Scientist: How does a small helical binder grip a site where hydrophobic strands lie beside loops rich in histidine, proline and polar backbone groups? The target is a cupin type-2 domain-containing protein from Pseudomonas.

Target sequence: MKPSMLTPLFTALIALALQGCSNSASTVAIERKVLLQSSASWDSTPYTHYPYAEPQLSVLKLKIPANTQLPWHRHAMPNAAYVLSGELTIESKESGQVRRVKQGEAVAEMVNITHRGVTGEEPVELIVFYAGSEGIPLSE

Starting minibinder: MTEEEVYEKIETMKGMSFDEKEELSASLLVYANQNDMDLDEIKEALEDAFGDPKAELYIYKYFI

The predicted pose of the binder on its target:
């Protein structure tokens, strides 16, 4: 009759299994980070509404070389960007306001306001989302 | 590159694929902008060389 030696080993195995289950349960939690939620562009100009025309979503992946100044332009629809690498500087033509957007940051872009993107000594890689309409240019 | 050489490059677009036309157009607009060239004239030349009635959908696509 050797019940005492089997009982301690059985208890130890149960304790290890419970620890493993606890660790597994902790990994199922949903993690979230809000990168952007805004009713206004980065200069605090309110958005008005989405276009009423036939919707056409666009998602672009862009690589902009170092030491680049993009042309002045505007967008007719709400849009947002997320910087994958480097640092993008955005300049408003009329106000002269500047916004820097670093790697891992999102920005609410300008609608019907003339602006440009500028890169410094490093290239910039980014994702841009446009809530656009069929037949409407993404930039003008 | 001179402004004349920019227009010569634009003329080569007729034989290019659609993707090549888009890429060259974006590059030439950035180059022209950085060198203080007449962007309105260059944009018009690019639209004409693209040979598509919706050319503006493609040549201004990549600005942010």
């Amino acid at each position: 009759m050797k019940p005492s030696m089997l009982t301690p080993l059985f208890t130890a195995l149960i304790a290890l299994a419970l620890q493993g289950c606890s660790n597994s349960a902790s990994t199922v939690a949903i993690e979230r980070k809000v990168l952007l939620q805004s009713s206004a562009s980065w200069d605090s100009t309110p958005y008005t509404h989405y276009p009423y025309a036939e919707p056409q979503l666009s998602v672009l992946k862009l690589k902009i070389p170092a030491n680049t100044q993009l042309p002045w332009h505007r967008h007719a629809m709400p849009n947002a960007a997320y910087v994958l690498s480097g640092e993008l500087t955005i300049e408003s033509k009329e106000s002269g306001q500047v916004r820097r957007v670093k790697q891992g940051e999102a920005v609410a872009e300008m609608v019907n306001i003339t602006h440009r993107g500028v890169t410094g000594e490093e290239p910039v890689e980014l994702i841009v989302f446009y809530a656009g309409s069929e037949g409407i240019p993404l930039s003008e | 590159m001179t402004e004349e050489e920019v227009y010569e490059k634009i003329e080569t677009m007729k034989g290019m694929s659609f993707d090549e036309k888009e890429e060259l157009s974006a590059s030439l607009l950035v180059y022209a902008n950085q060198n203080d060239m007449d962007l309105d004239e260059i944009k018009e030349a690019l639209e004409d060389a693209f040979g598509d009635p919706k050319a503006e959908l493609y040549i201004y696509k990549y600005f942010i």

Colleague: It has to cover greasy surface while satisfying hydrogen bonds. None of these binders has been made or assayed, so all structures and outcomes are predictions. Initially, binder helix 2 meets target Gln69 and Pro71, helix 4 lies against target Pro137 and Ser139, and the tail loop reaches target His73, Leu126 and Val128. Each trial is compared with the reference, the best design so far.

Scientist: What does Q34A do?

Colleague: It is expected to hurt. Binder Gln34, in helix 2, hydrogen bonds to the backbone of target Gln69. Alanine's methyl cannot, and it finds no lasting contact.

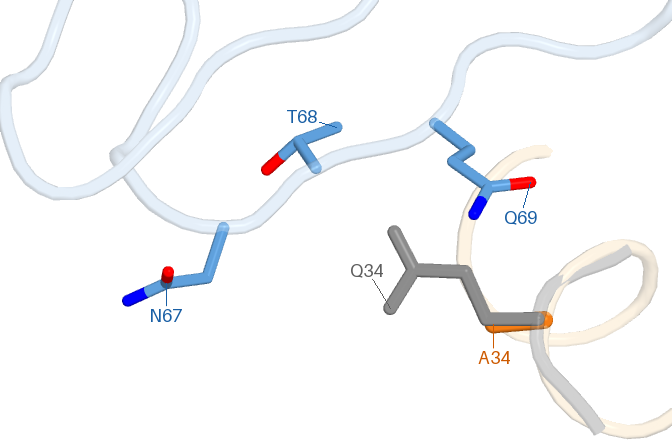
Q34A beside target Asn67, Thr68 and Gln69, with the old side chain gray, the new one orange and target residues blue. These views use one predicted model apiece and draw its polar contacts as dashes; the description keeps to bonds found in a majority of the models.

Scientist: And K61L, in helix 4?

Colleague: The prediction is level, so the reference stays. Leucine rests against target Leu60 and Leu138, which lysine only grazes, but the extra hydrophobic contact brings no evident benefit.

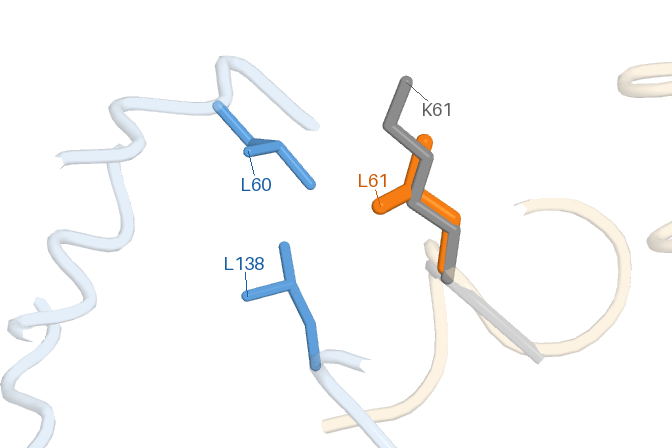
K61L with target Leu60 and Leu138.

Scientist: What about N33Q, in helix 2?

Colleague: It comes out behind in the prediction. Binder Asn33 bonds to the backbone of target Gln69 and leans on Pro71. With glutamine the binder cannot be placed reliably, perhaps because the amide reaches too far.

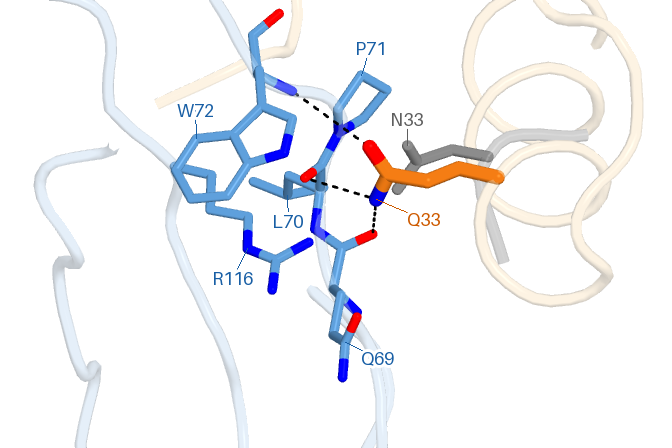
N33Q with target Gln69, Leu70, Pro71 and Trp72.

Scientist: How does I64P fare, at the binder's tip?

Colleague: This swap is expected to help, and it enters the reference. Proline keeps the backbone hydrogen bond to target His73, loses one to Gly117, and nestles against target Leu62, Ile64 and Leu126. Binder Tyr60 gains target His73 and Glu140, and binder Phe63 gains target Leu70, although binder Tyr62 loosens from the strands. The rigid ring may hold the tail in a useful shape.

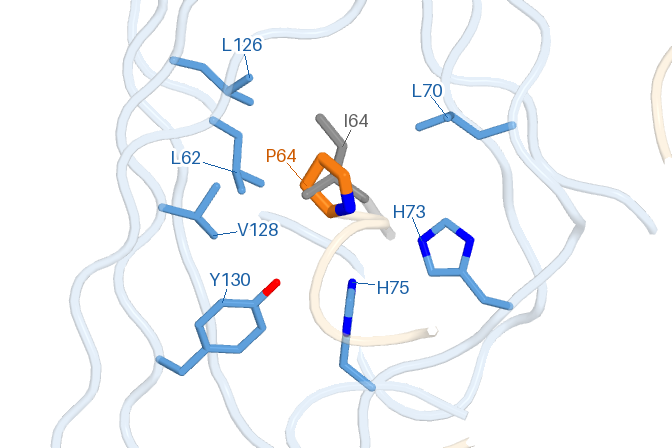
I64P with target Leu62, His73, Leu126 and Val128.

Scientist: What happens with L29W+Q34N, both in helix 2?

Colleague: The pair falls far behind in the prediction. Binder Leu29 only brushes target Pro71, while binder Gln34 touches target Thr68 and bonds to Gln69. The variant has no dependable bound structure, and tryptophan's bulk cannot be separated from asparagine's shorter reach.

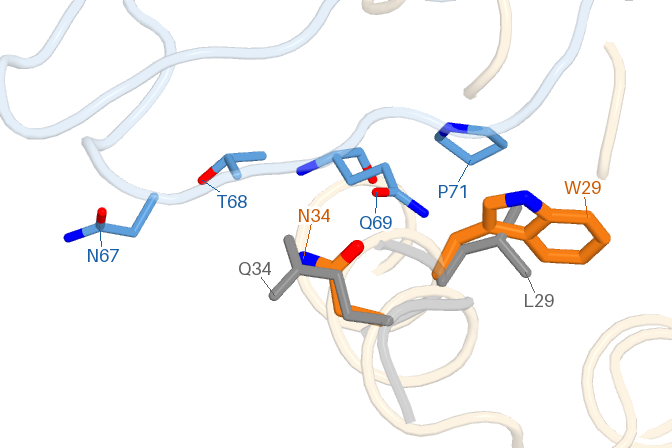
L29W+Q34N with target Thr68, Gln69 and Pro71.

Scientist: And Q34S?

Colleague: It is expected to hurt. Serine keeps the bond to target Gln69 but loses glutamine's packing against Thr68 and Gln69. Despite contacts gained by binder Asn33 and Pro64, a small hydrogen bond donor seems insufficient here.

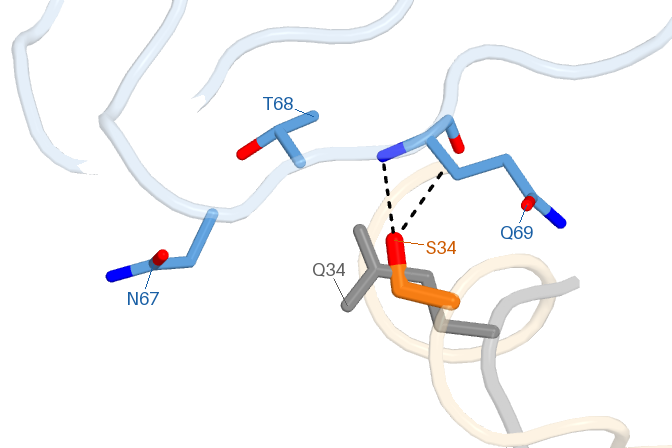
Q34S with target Asn67, Thr68 and Gln69.

Scientist: What of N33F+L57I+P64A?

Colleague: The prediction puts it behind. Binder Phe33 spreads over target Gln69 through Trp72 but cannot make asparagine's hydrogen bond. Binder Ala64 bonds through its backbone to target His73 and His75, yet gives up proline's hydrophobic contacts. In helix 4, Ile57 still meets target Pro137. Either loss could matter.

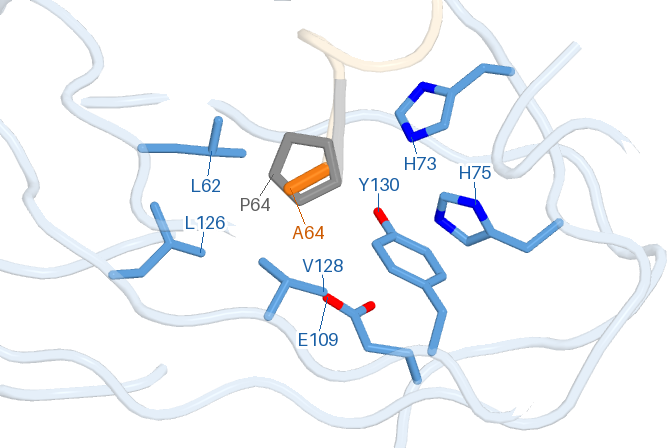
P64A with target Leu62, His73, His75 and Leu126.

Scientist: How about L57I+Y62F+F63W?

Colleague: Together they are expected to hurt. In the binder's tail, Trp63 keeps target Leu70 and the backbone bond to His73, but loses phenylalanine's packing with Pro71 and His73 and its bond to Ser139. The larger ring may fit poorly, though it is not changed alone: binder Phe62 loses a faint touch on target Leu62, and binder Ile57 adds target Gly135.

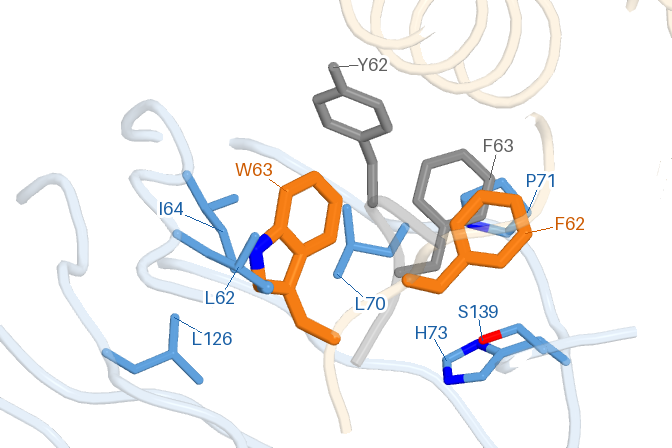
Y62F+F63W with target Leu62, Leu70, Pro71, His73 and Ser139.

Scientist: What does P64L give?

Colleague: A design that comes out behind in the prediction. Leucine covers more hydrophobic residues, adding target Leu70 and Val128, but the backbone bond to His73 disappears. Binder Tyr60 and Phe63 also lose the contacts that arrive with proline. The tail's placement appears to matter more than its bulk.

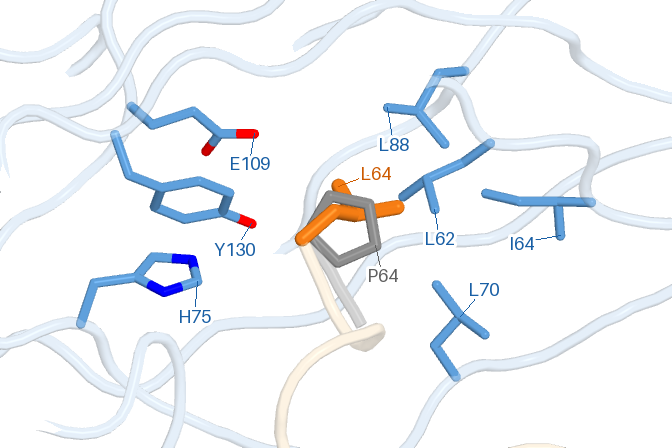
P64L with target Leu62, Ile64, Leu70 and His75.

Scientist: And Q34T+K61S?

Colleague: This pair is expected to help greatly and becomes the reference. Binder Thr34 retains contact with target Thr68 and the bond to Gln69, while binder Ser61, like lysine, only skims the target. Binder Asn33 adds a bond to the backbone of target Leu70, and binder Pro64 trades target Ile64 for Leu70 and Val128. Those gains also appear with Q34S, so they cannot be the whole explanation. Threonine's methyl or the removal of lysine might contribute, but neither is isolated.

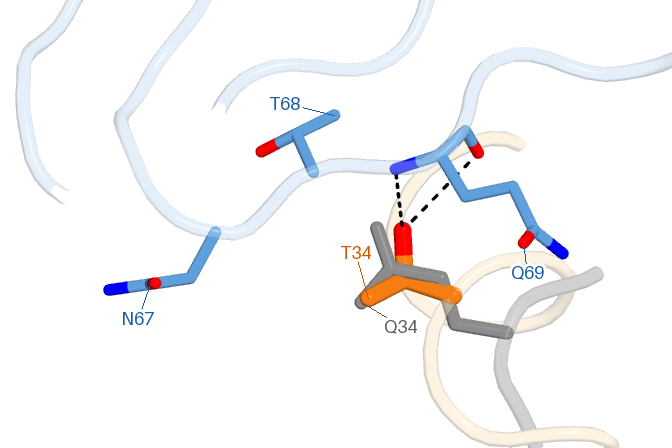
Q34T with target Asn67, Thr68 and Gln69.

Scientist: What comes of D36G+L39I+L57H?

Colleague: It comes out ahead in the prediction, and all three swaps carry forward. Binder loop position 36 stays off the target, Ile39 in helix 3 now grazes target Pro71, and binder His57 lies on target Pro137 as leucine does. These contacts do not explain the gain.

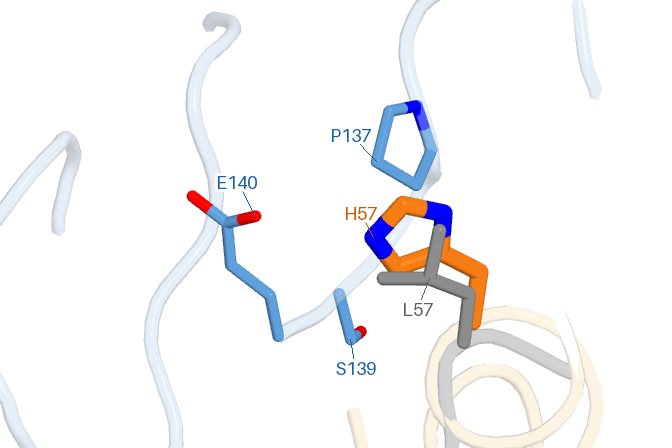
L57H with target Pro137, Ser139 and Glu140.

Scientist: Then L29A+H57Q?

Colleague: That is expected to hurt. In this reference, binder Leu29 sits against target Pro71, which alanine scarcely reaches. Binder Gln57 keeps target Pro137 but offers no ring to lay against it. Either swap could be responsible.

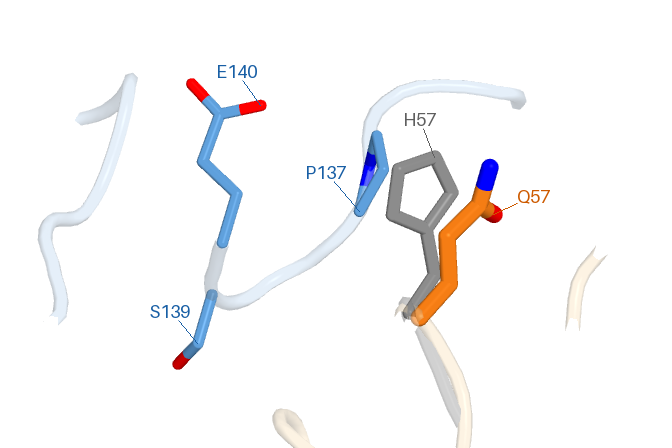
H57Q with target Pro137, Ser139 and Glu140.

Scientist: What about N33D+T34K+H57D?

Colleague: It lands far behind in the prediction. Binder Asp33 still touches target Pro71 but loses the bonds to the Gln69 and Leu70 backbone, plausibly because a carboxylate cannot donate hydrogen bonds. Binder Lys34 also loses target Gln69 and merely brushes Asn67, while binder Asp57 stays on target Pro137. Helix 2's lost bonds are a likely cause.

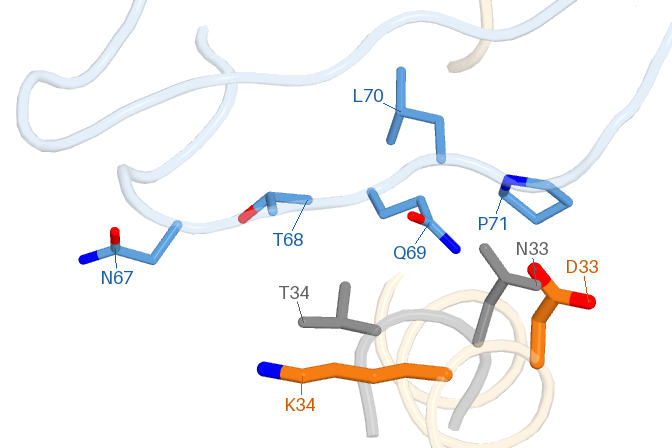
N33D+T34K with target Asn67, Gln69, Leu70 and Pro71.

Scientist: How does Y60H do, in helix 4?

Colleague: It is expected to hurt badly. Histidine keeps target Ser139 and Glu140, even adding a bond to the latter's backbone, but loses tyrosine's contact with target His73. Binder Pro64 also slips off target Val128. The longer ring system probably matters because it bridges two target loops.

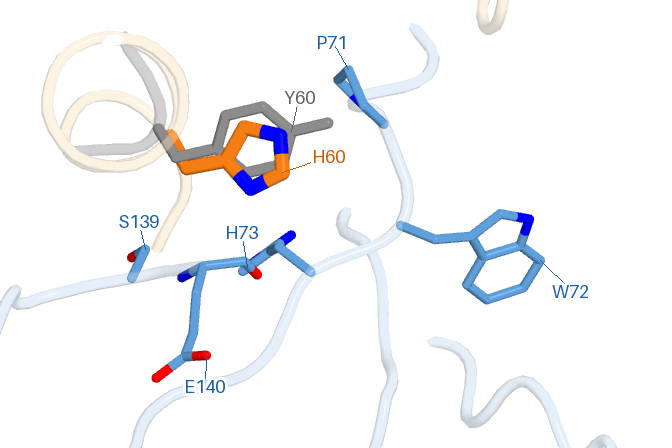
Y60H with target His73, Ser139 and Glu140.

Scientist: And H57K+S61I+P64R?

Colleague: The prediction leaves it far behind. No reliable complex emerges, so the new contacts are unknown. Arginine puts a long, charged side chain where binder Pro64 fits among target leucines and Val128, a plausible mismatch, though the helix 4 swaps may contribute.

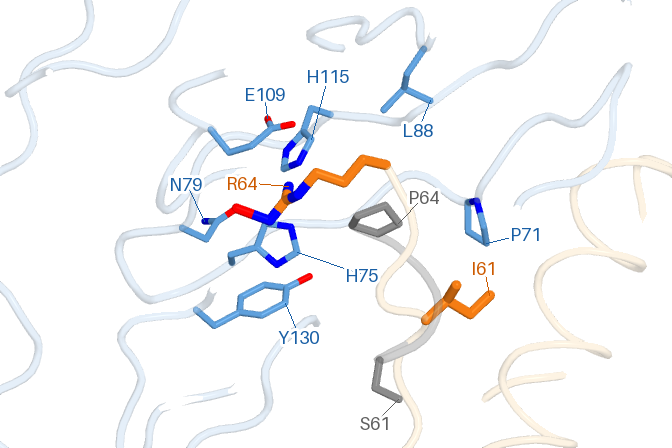
S61I+P64R with target His75, Glu109, His115 and Tyr130.

Scientist: What does E56T+S61K do, in helix 4?

Colleague: It is expected to hurt a great deal. Binder Thr56 loses glutamate's glancing contact with target Glu140, and binder Lys61 reaches target Leu138. Such small changes leave the size of the drop unexplained.

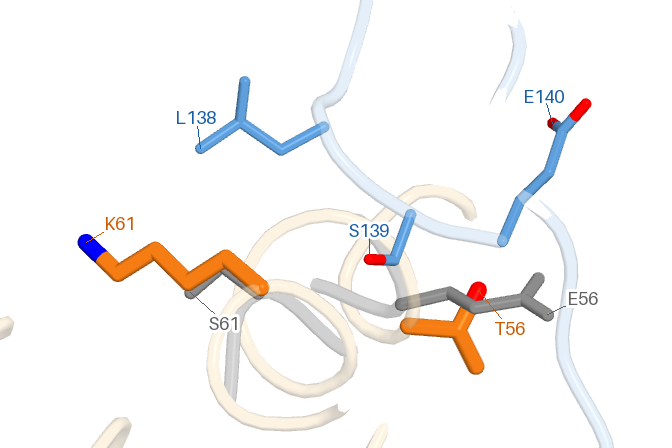
E56T+S61K with target Leu138, Ser139 and Glu140.

Scientist: And T34N+Y62R+F63Y?

Colleague: It comes out far behind in the prediction, with no trustworthy placement. In the reference, binder Thr34 bonds to target Gln69, binder Tyr62 grazes target Leu62, and binder Phe63 lies against target Pro71 and His73. Disturbing helix 2 and the tail together may be too much.

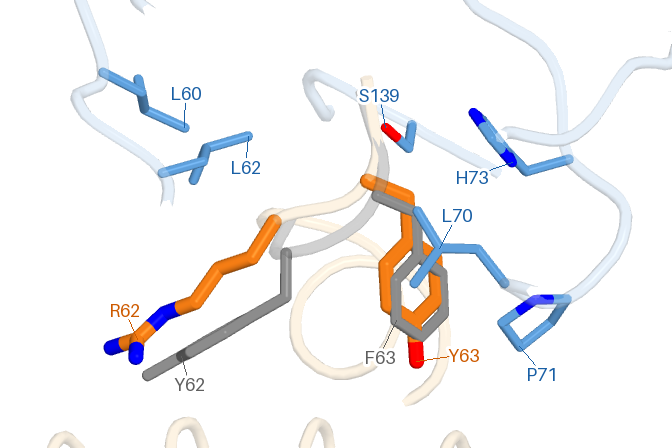
Y62R+F63Y with target Leu62, Pro71, His73 and Ser139.

Scientist: Which design is best overall?

Colleague: The one carrying Q34T+D36G+L39I+L57H+K61S+I64P. It comes out far ahead of the start in the prediction, with a confidently modelled interface.

Final sequence: MTEEEVYEKIETMKGMSFDEKEELSASLLVYANTNGMDIDEIKEALEDAFGDPKAEHYIYSYFP

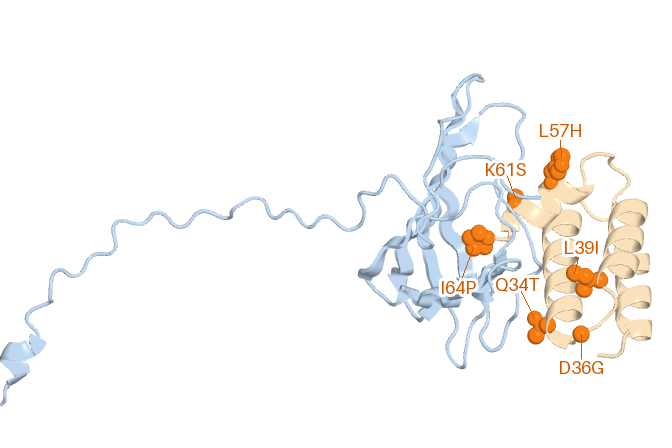
The final complex, with the target pale blue, the binder pale orange and side chains that differ from the start as orange spheres.

Scientist: So what does this target want from a binder?

Colleague: In helix 2, the predictions favor neutral hydrogen bond donors, Asn33 and Thr34, facing the backbone of target Gln69 and Leu70. Beside them, hydrophobic binder Leu29 and Val30 cover target Pro71 and Leu70. At the other end they favor rings: binder Tyr60 spanning target His73, Ser139 and Glu140, binder Phe63 against target Pro71 and His73, and a compact binder Pro64 on the hydrophobic strands, its backbone bonded to target His73. Binder His57, on target Pro137, and a small Ser61 belong to favored combinations, though their individual worth is unknown, as is Thr34's.

The predictions disfavor lengthening binder Asn33, trimming position 34 to alanine or serine, and replacing Tyr60 with histidine or Pro64 with leucine. Combinations that put charge at binder positions 33, 34 or 64, or enlarge Phe63, also fall behind. Added hydrophobic contact alone is not expected to help, especially when it costs a bond to target Gln69 or His73.